The binder covers a mostly helical patch on a lipid/polyisoprenoid-binding YceI-like domain-containing protein from Pedobacter sp. KBW06, where hydrophobic side chains lie among charged and polar ones. All structures here are computed, so every effect on binding is a prediction rather than a measurement.

Target sequence: MSMTKSNCYSGNFLHSTGILMYAAIAIGCNQSNNTSQPPPALTSKNLYVVYDSVKVHWTAFKTTSKIAVKGTFTNIELKGIKDGQSLKQVLNGSFFTISVSNIFSNNEIRDLRLKTIFFGAMKNPEVISGTLHYKNDIPYLYLKINGIAKEVPLETSFKNNRLKLKASIQLLDFNAVKALAALNAVCFEQHKGADGISKIWDEVEVVGTVLFSDKRQIHN

Starting minibinder, 68 residues: SFEDLSKEEQYHVLRGEQKELIDDIVSIEAMLVNPGNLSEAEIARLKKKLPELQEELAITEEMIPAVQ

Backbone model:
């Protein structure tokens, strides 16, 4: 008998994807302190988000062997970006929104199942949102899913003007039991591994990336 | 390709496809009963897709004994 009840829990990942979008927020301002500095070489430059570079990837897991299911969101709205010479100055207090209809896993039936069944069982089912803030120079994401706001720590790296943010989300922390059960009811068979045991992981890994430029970007 | 796989590997591929088809059919049936925020175009695509998946499932289930 099949033990898999979790093949469709690929949507476990979807809630956390919007979190990392925060770190990807763009800002426009051109009046930096650097314009008042004489030559030579003042080294600090403003950081400007390259809007078209914003990517968010989510990974959810199924079966006892923890098989990955991956996807993205195809459009992210960013606001509250500021001018600054550090990531904190640019990103602190910024926020994002994602329409759930922008979920993409390269499988139309999965995307519609996630939109209508998984998210449809949540409070505020049409949008994912959150805010980014710094506490003692450490970035945290205040994520709202299913009507519940939680602080999520971020792992960060900044290299070659590319910011990478990573979070691990536990969907049960957002009381997503009803949404997970609704998804499980329609994905029962796919989450059985070779051992016949159905395993659904409420862990969702989210990776957001964005490029920064020393030149102001046009954001329409 | 599928033909280059061992019979054991072919069996696992077919069982994986079977499981996905079963869940996709159940999912479409549930979505068509309670369409929620689906557009008319999305509903029409699901209605067209359902019998195609049912036929694929029947074929897949016929193939499973042939590779055992």
């Amino acid at each position: 008998m099949s033990m898999t009840k979790s093949n469709c829990y690929s949507g476990n990942f979807l809630h956390s994807t919007g979190i990392l979008m925060y770190a990807a927020i763009a800002i426009g301002c051109n009046q930096s302190n650097n314009t008042s500095q004489p030559p030579p070489a003042l080294t600090s430059k403003n950081l400007y988000v390259v809007y078209d570079s914003v990517k968010v990837h989510w990974t959810a897991f199924k079966t006892t062997s923890k098989i990955a299911v991956k996807g993205t969101f195809t459009n992210i709205e960013l606001k509250g970006i500021k001018d600054g010479q550090s990531l904190k100055q640019v990103l602190n207090g910024s926020f994002f929104t994602i329409s759930v209809s922008n979920i993409f896993s390269n499988n139309e039936i999965r995307d519609l199942r996630l939109k209508t069944i998984f998210f449809g069982a949540m409070k505020n089912p049409e949008v994912i949102s959150g805010t980014l803030h710094y506490k003692n120079d450490i970035p945290y994401l205040y994520l709202k899913i299913n009507g519940i706001a939680k602080e999520v720590p971020l792992e960060t790296s900044f290299k070659n003007n590319r910011l990478k943010l990573k979070a691990s989300i536990q969907l049960l922390d957002f009381n997503a039991v009803k949404a997970l059960a609704a998804l499980n009811a329609v994905c029962f068979e796919q989450h059985k591994g070779a051992d016949g045991i159905s395993k659904i992981w409420d862990e969702v890994e989210v990776v957001g990336t964005v490029l920064f430029s020393d030149k102001r970007q046009i954001h329409n | 390709s599928f033909e280059d796989l061992s019979k054991e590997e072919q069996y696992h591929v077919l069982r994986g496809e079977q499981k996905e088809l079963i869940d996709d059919i159940v999912s479409i049936e549930a979505m068509l009963v309670n369409p929620g925020n689906l557009s008319e175009a999305e509903i029409a695509r699901l209605k067209k897709k359902l019998p195609e998946l049912q036929e694929e499932l029947a074929i897949t289930e016929e193939m499973i004994p042939a590779v055992q």

The binder's first helix lies across two stretches of the target, Ile109 to Ile117 and Val186 to Gln190. The following loop and second helix add contacts from target Glu108 to Thr116. Each candidate makes one or more replacements in the incumbent, the best binder design so far.

What does G16D, in the first helix, do to binding?

Result: G16D is predicted to strengthen binding and is carried forward. Neither glycine nor aspartate keeps steady contact with the target, so the contacts do not explain the gain. Replacing a flexible glycine may steady the helix.

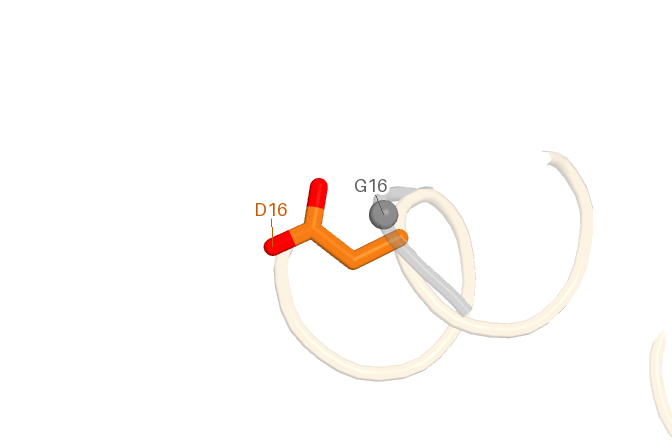
G16D has no target residue near enough to draw; close-ups show the old side chain in gray, the new one in orange and target residues in blue. Dashes in these pictures mark polar contacts in a single prediction; the description keeps to bonds found in a majority of the models.

How does D23G, further along that helix, fare?

Result: The D23G candidate is predicted to bind more tightly and becomes the incumbent. Binder Asp23 lies against target Val186, Cys187, Glu189 and Gln190, hydrogen bonding to Gln190 and to the backbone from Phe188 to Gln190. Glycine only grazes target Arg113, Val186 and Gln190, and binder Ser27 loses its hydrogen bond to the Val186 backbone. Burying a charged group in this tight space may cost more than those bonds repay.

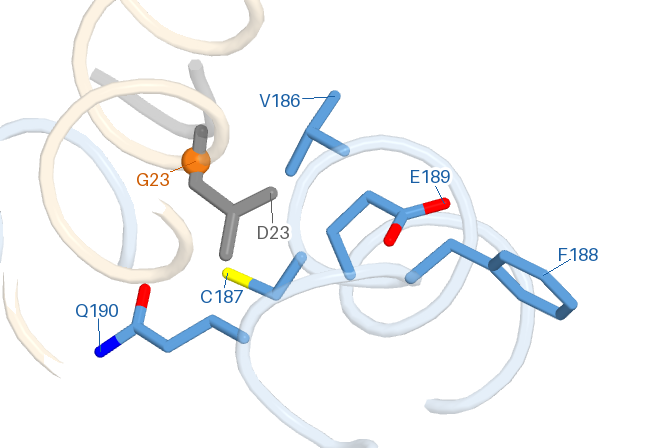
D23G beside target Val186, Cys187, Phe188, Glu189 and Gln190.

What follows from V26Q in the first helix?

Result: V26Q is predicted to weaken binding, so valine stays. Both side chains rest against target Val186, but the polar amide of glutamine is probably a poorer partner for that hydrophobic residue.

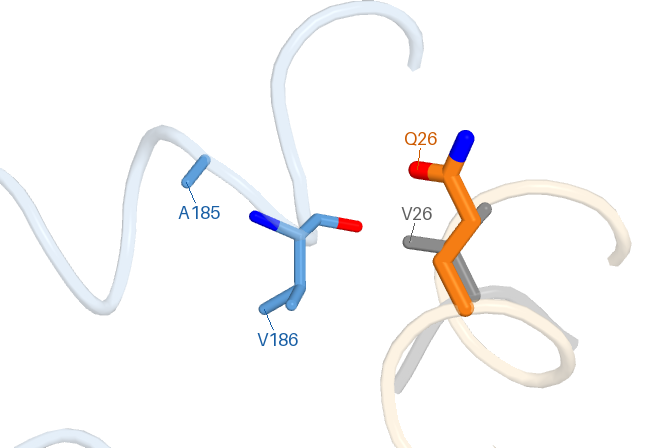
V26Q with target Ala185 and Val186.

How does M31W, late in the first helix, compare with the incumbent?

Result: With M31W, the design is predicted to bind more weakly, and methionine is kept. Binder Met31 touches target Leu112, Arg113, Thr116 and Ile117, whereas tryptophan retains only Leu112 and Arg113. The binder shifts, possibly to accommodate the rigid ring, and its Lys19, Val26 and Ser27 lose packing contacts. New interactions, including a salt bridge from binder Glu20 to target Arg110, apparently fail to compensate.

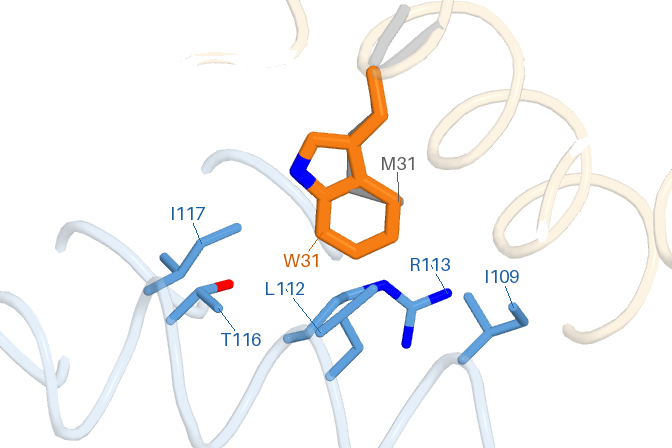
M31W with target Leu112, Arg113, Thr116 and Ile117, the old binder overlaid on the new pose.

What happens when G23Y puts an aromatic ring in the first helix?

Result: G23Y is predicted to weaken binding greatly and is dropped. The candidate has no reliable modelled placement on the target. Since even binder Gly23 brushes target Arg113, Val186 and Gln190, there is probably too little room for tyrosine.

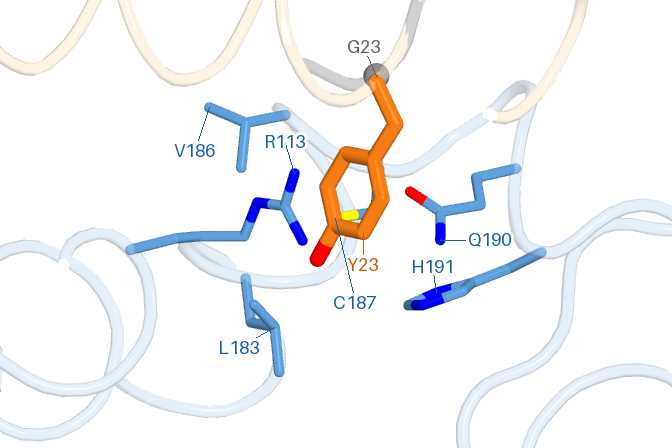
G23Y laid onto the earlier pose, near target Arg113, Val186, Cys187 and Gln190.

What is the effect of M31L, an exchange of hydrophobic side chains?

Result: Much weaker binding is predicted for M31L, so Met31 remains. Leucine still meets target Leu112, Thr116 and Ile117 but misses Arg113, and binder Leu38 loses contact with Thr116. Together with the tryptophan result, this suggests that the site suits the reach and flexibility of an unbranched methionine.

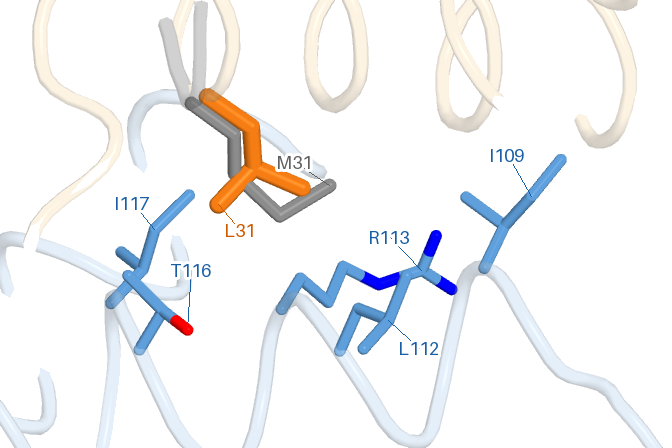
M31L among target Ile109, Leu112, Arg113, Thr116 and Ile117.

How does the design respond to D24F in the first helix?

Result: The D24F candidate is predicted to bind far more weakly and is set aside. Binder Asp24 sits against target Ile109 and forms a salt bridge with Arg113. Phenylalanine leaves the bound arrangement uncertain, plausibly because it removes that charge pairing while adding bulk.

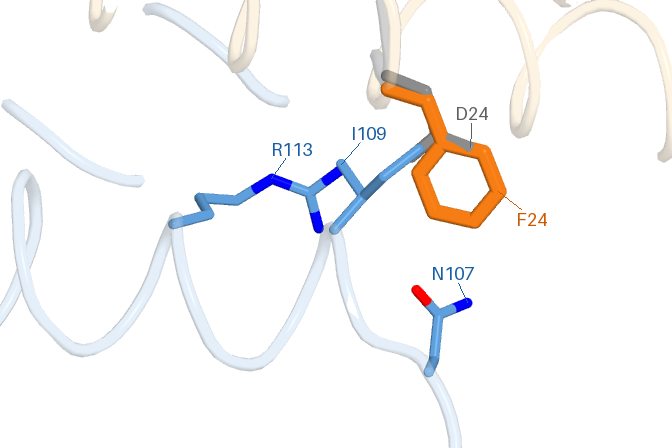
D24F placed on the earlier pose, with target Asn107, Ile109 and Arg113.

What does A30V, late in the first helix, change?

Result: A30V is predicted to strengthen binding and joins the incumbent. Alanine scarcely reaches target Ile117 and Val186, while valine packs against both. Its extra methyl groups likely fill a hydrophobic gap between the two target stretches.

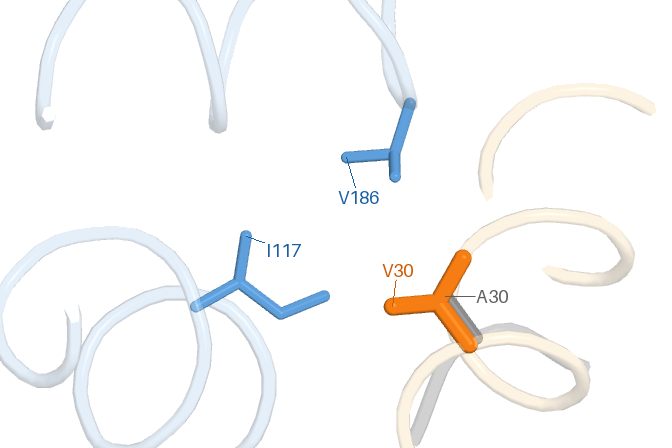
A30V with target Ile117 and Val186.

How does S27M, a helical turn earlier, fare?

Result: S27M is predicted to weaken binding sharply, and serine is retained. Binder Ser27 lies against target Arg113 and hydrogen bonds to it, whereas the methionine candidate cannot be placed with confidence. The longer side chain would give up the hydroxyl's bond and may crowd the arginine.

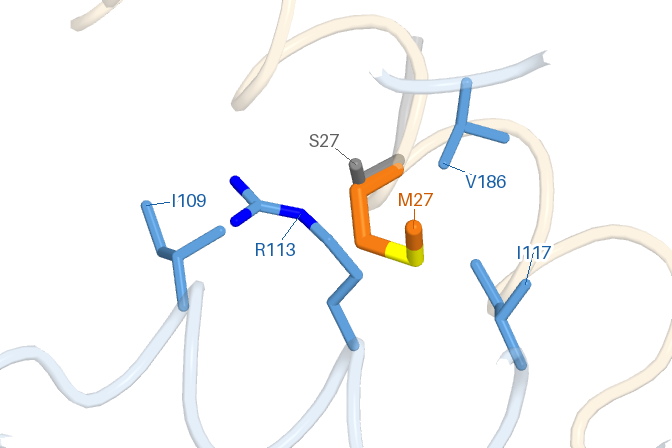
S27M superimposed on the earlier pose, with target Ile109, Arg113, Ile117 and Val186.

What comes of E40G in the second helix?

Result: E40G leaves predicted binding about the same, and the incumbent stands. Neither residue has a lasting contact with the target, which fits the lack of effect.

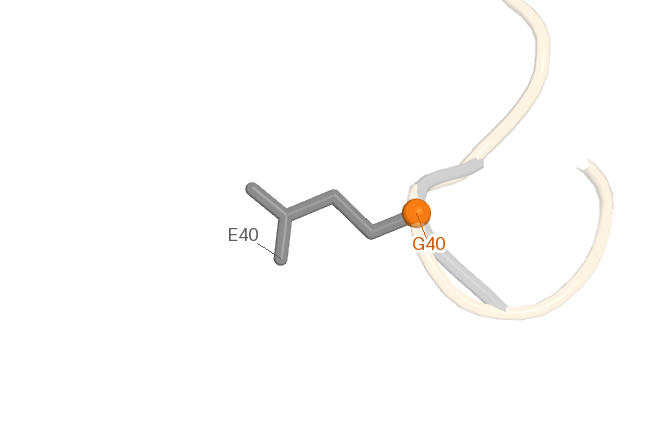
E40G with the old binder overlaid on the new pose and no target residue close enough to draw.

What does K19Q, in the first helix, do?

Result: The K19Q candidate is predicted to bind more weakly and is not kept. Glutamine preserves the packing against target Glu189 but lacks lysine's hydrogen bond to the backbone of target Lys192. In the binder's loop, Asn37 gains contact with target Thr116 while Leu38 loses it with target Leu112. Either loss could contribute.

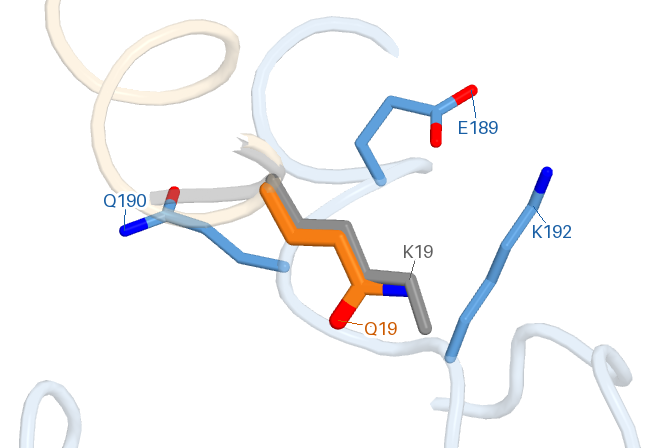
K19Q near target Glu189, Gln190 and Lys192, the old binder overlaid on the new pose.

How does G23E, an acidic replacement in the first helix, compare?

Result: Far weaker binding is predicted for G23E, so Gly23 stays. No dependable bound pose emerges. Aspartate, tyrosine and glutamate all fare worse than glycine, suggesting that the helix passes too close to target Val186 and Gln190 to carry these side chains comfortably.

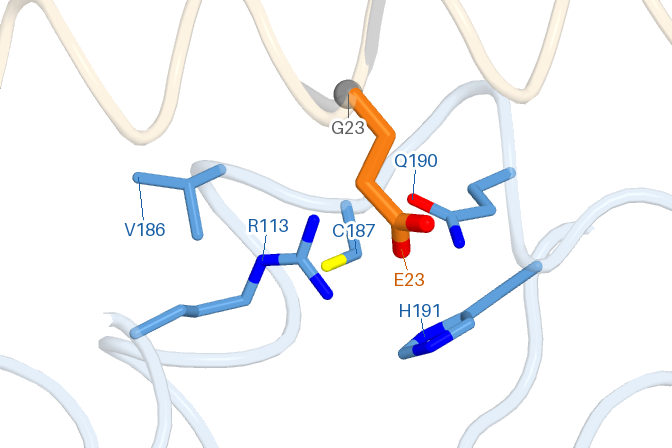
G23E laid onto the earlier pose, with target Arg113, Val186, Cys187, Gln190 and His191.

What happens with L38V, in the loop between the helices?

Result: L38V is predicted to weaken binding greatly and is discarded. Binder Leu38 covers target Leu112 and Thr116, but the shorter valine only skims Thr116. The binder shifts, and its Met31 loses contact with target Arg113. Its Glu42 also loses a salt bridge to target Lys115 and comes near the like-charged Glu108. Leucine's reach seems to hold the neighbouring contacts in register.

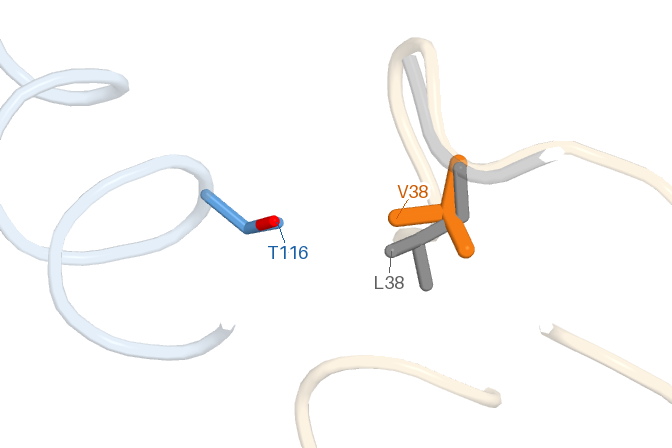
L38V beside target Thr116, the old binder overlaid on the new pose.

What is the joint effect of E17V and K19A in the first helix with E40G and A44E in the second?

Result: Together, these replacements are predicted to strengthen binding, and all are carried forward. Binder Ala19 still touches target Glu189 but gives up the hydrogen bond to the Lys192 backbone. The other positions make no steady target contact before or after. The contacts do not explain the gain, and no single replacement can take the credit; E40G alone makes little difference.

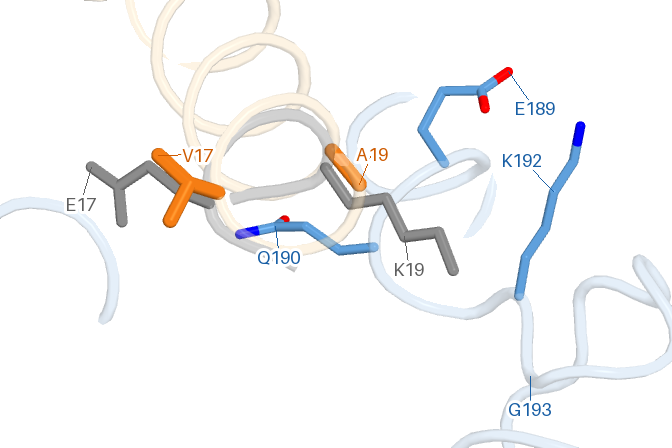
K19A and E17V with target Glu189, Gln190, Lys192 and Gly193.

How does V26I, in the first helix, fare?

Result: Predicted binding is essentially unchanged by V26I, so valine remains. Both residues contact target Val186. Set beside the glutamine result, this suggests that hydrophobic character matters more here than exact size.

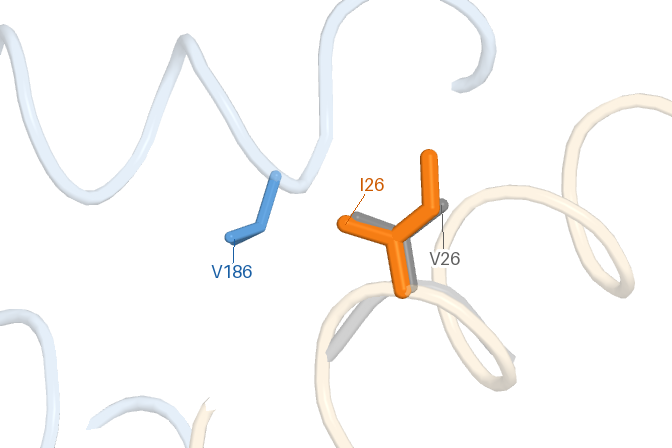
V26I next to target Val186.

What follows from N37S in the loop?

Result: The N37S candidate is predicted to bind about as tightly as the incumbent, which is kept. Binder Asn37 hydrogen bonds to target Glu126, while serine just brushes target Lys115. That bond may be worth little because water can satisfy the same groups.

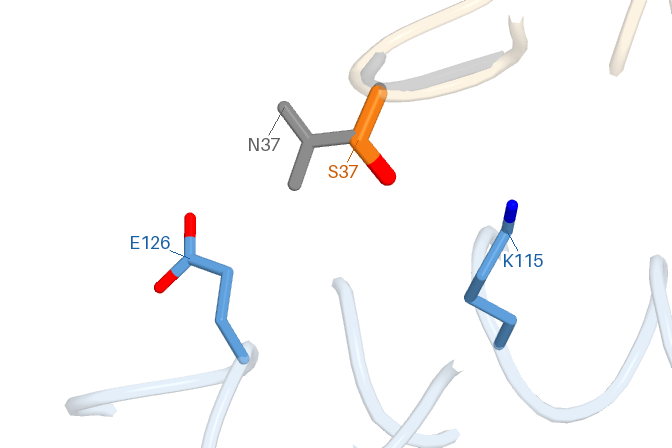
N37S with target Lys115 and Glu126.

What does A19N do in the first helix?

Result: A19N is predicted to weaken binding, and alanine stays. Both residues touch target Glu189. The candidate even gains a salt bridge from binder Glu20 to target Lys62 and a hydrogen bond from binder Asp24 to target Gln190, so the contacts do not account for the decline. Asparagine's lower tendency to form a helix may contribute, though that would not explain the glutamine result.

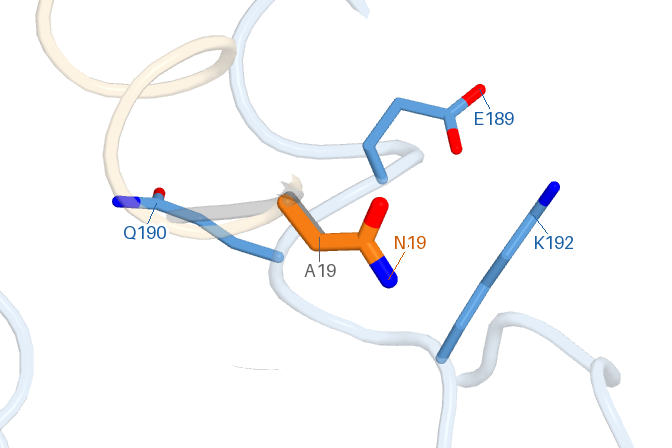
A19N near target Glu189, Gln190 and Lys192, the old binder overlaid on the new pose.

How does K49E, a charge reversal in the second helix, affect binding?

Result: With K49E, the design is predicted to bind far more weakly, so lysine is kept. Binder Lys49 rests against target Ile109, while the candidate has no trustworthy modelled pose. Glutamate offers less hydrocarbon for packing and may be repelled by nearby target Glu108.

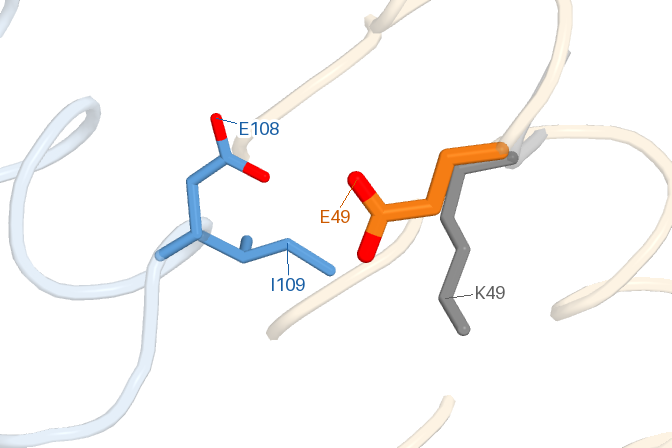
K49E placed on the earlier pose, with target Glu108 and Ile109.

The best design overall carries G16D, E17V, K19A, D23G, A30V, E40G and A44E. It is predicted to bind far more tightly than the starting design, and its interface is modelled with confidence.

Final sequence: SFEDLSKEEQYHVLRDVQAELIGDIVSIEVMLVNPGNLSGAEIERLKKKLPELQEELAITEEMIPAVQ

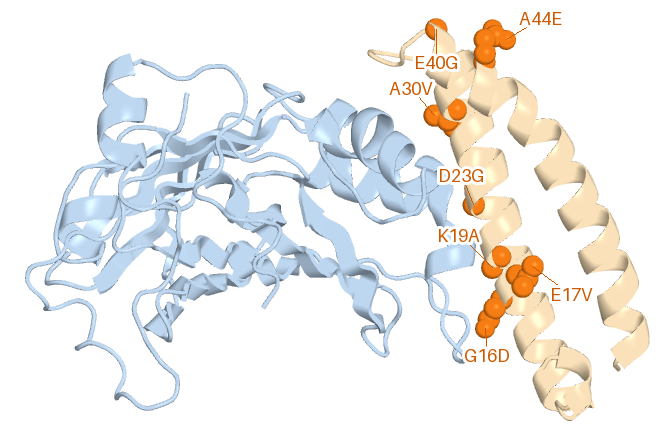
The final complex, with the target in pale blue, the binder in pale orange and side chains that differ from the start as orange spheres.

Against this target, the predictions favor a closely seated helix with well-fitted hydrophobic side chains. On the binder, that means valine or isoleucine at position 26 for target Val186, Val30 for target Ile117 and Val186, and flexible Met31 across target Leu112, Arg113, Thr116 and Ile117. Binder Leu38 extends this cover from the loop.

The favored polar arrangement has binder Asp24 and Ser27 engaging target Arg113. In the second helix, binder Lys49 lies against target Ile109, while binder Glu42 and Arg45 form salt bridges with target Lys115 and Glu108, respectively, although no replacement tests those pairs directly. Binder positions 37 and 40 tolerate the changes tried.

The predictions favor glycine at binder position 23, even at the cost of hydrogen bonds. They argue against large hydrophobic residues at 24 and 27, amides at 19 and 26, leucine or tryptophan at 31, a shorter side chain at 38 and a negative charge at 49.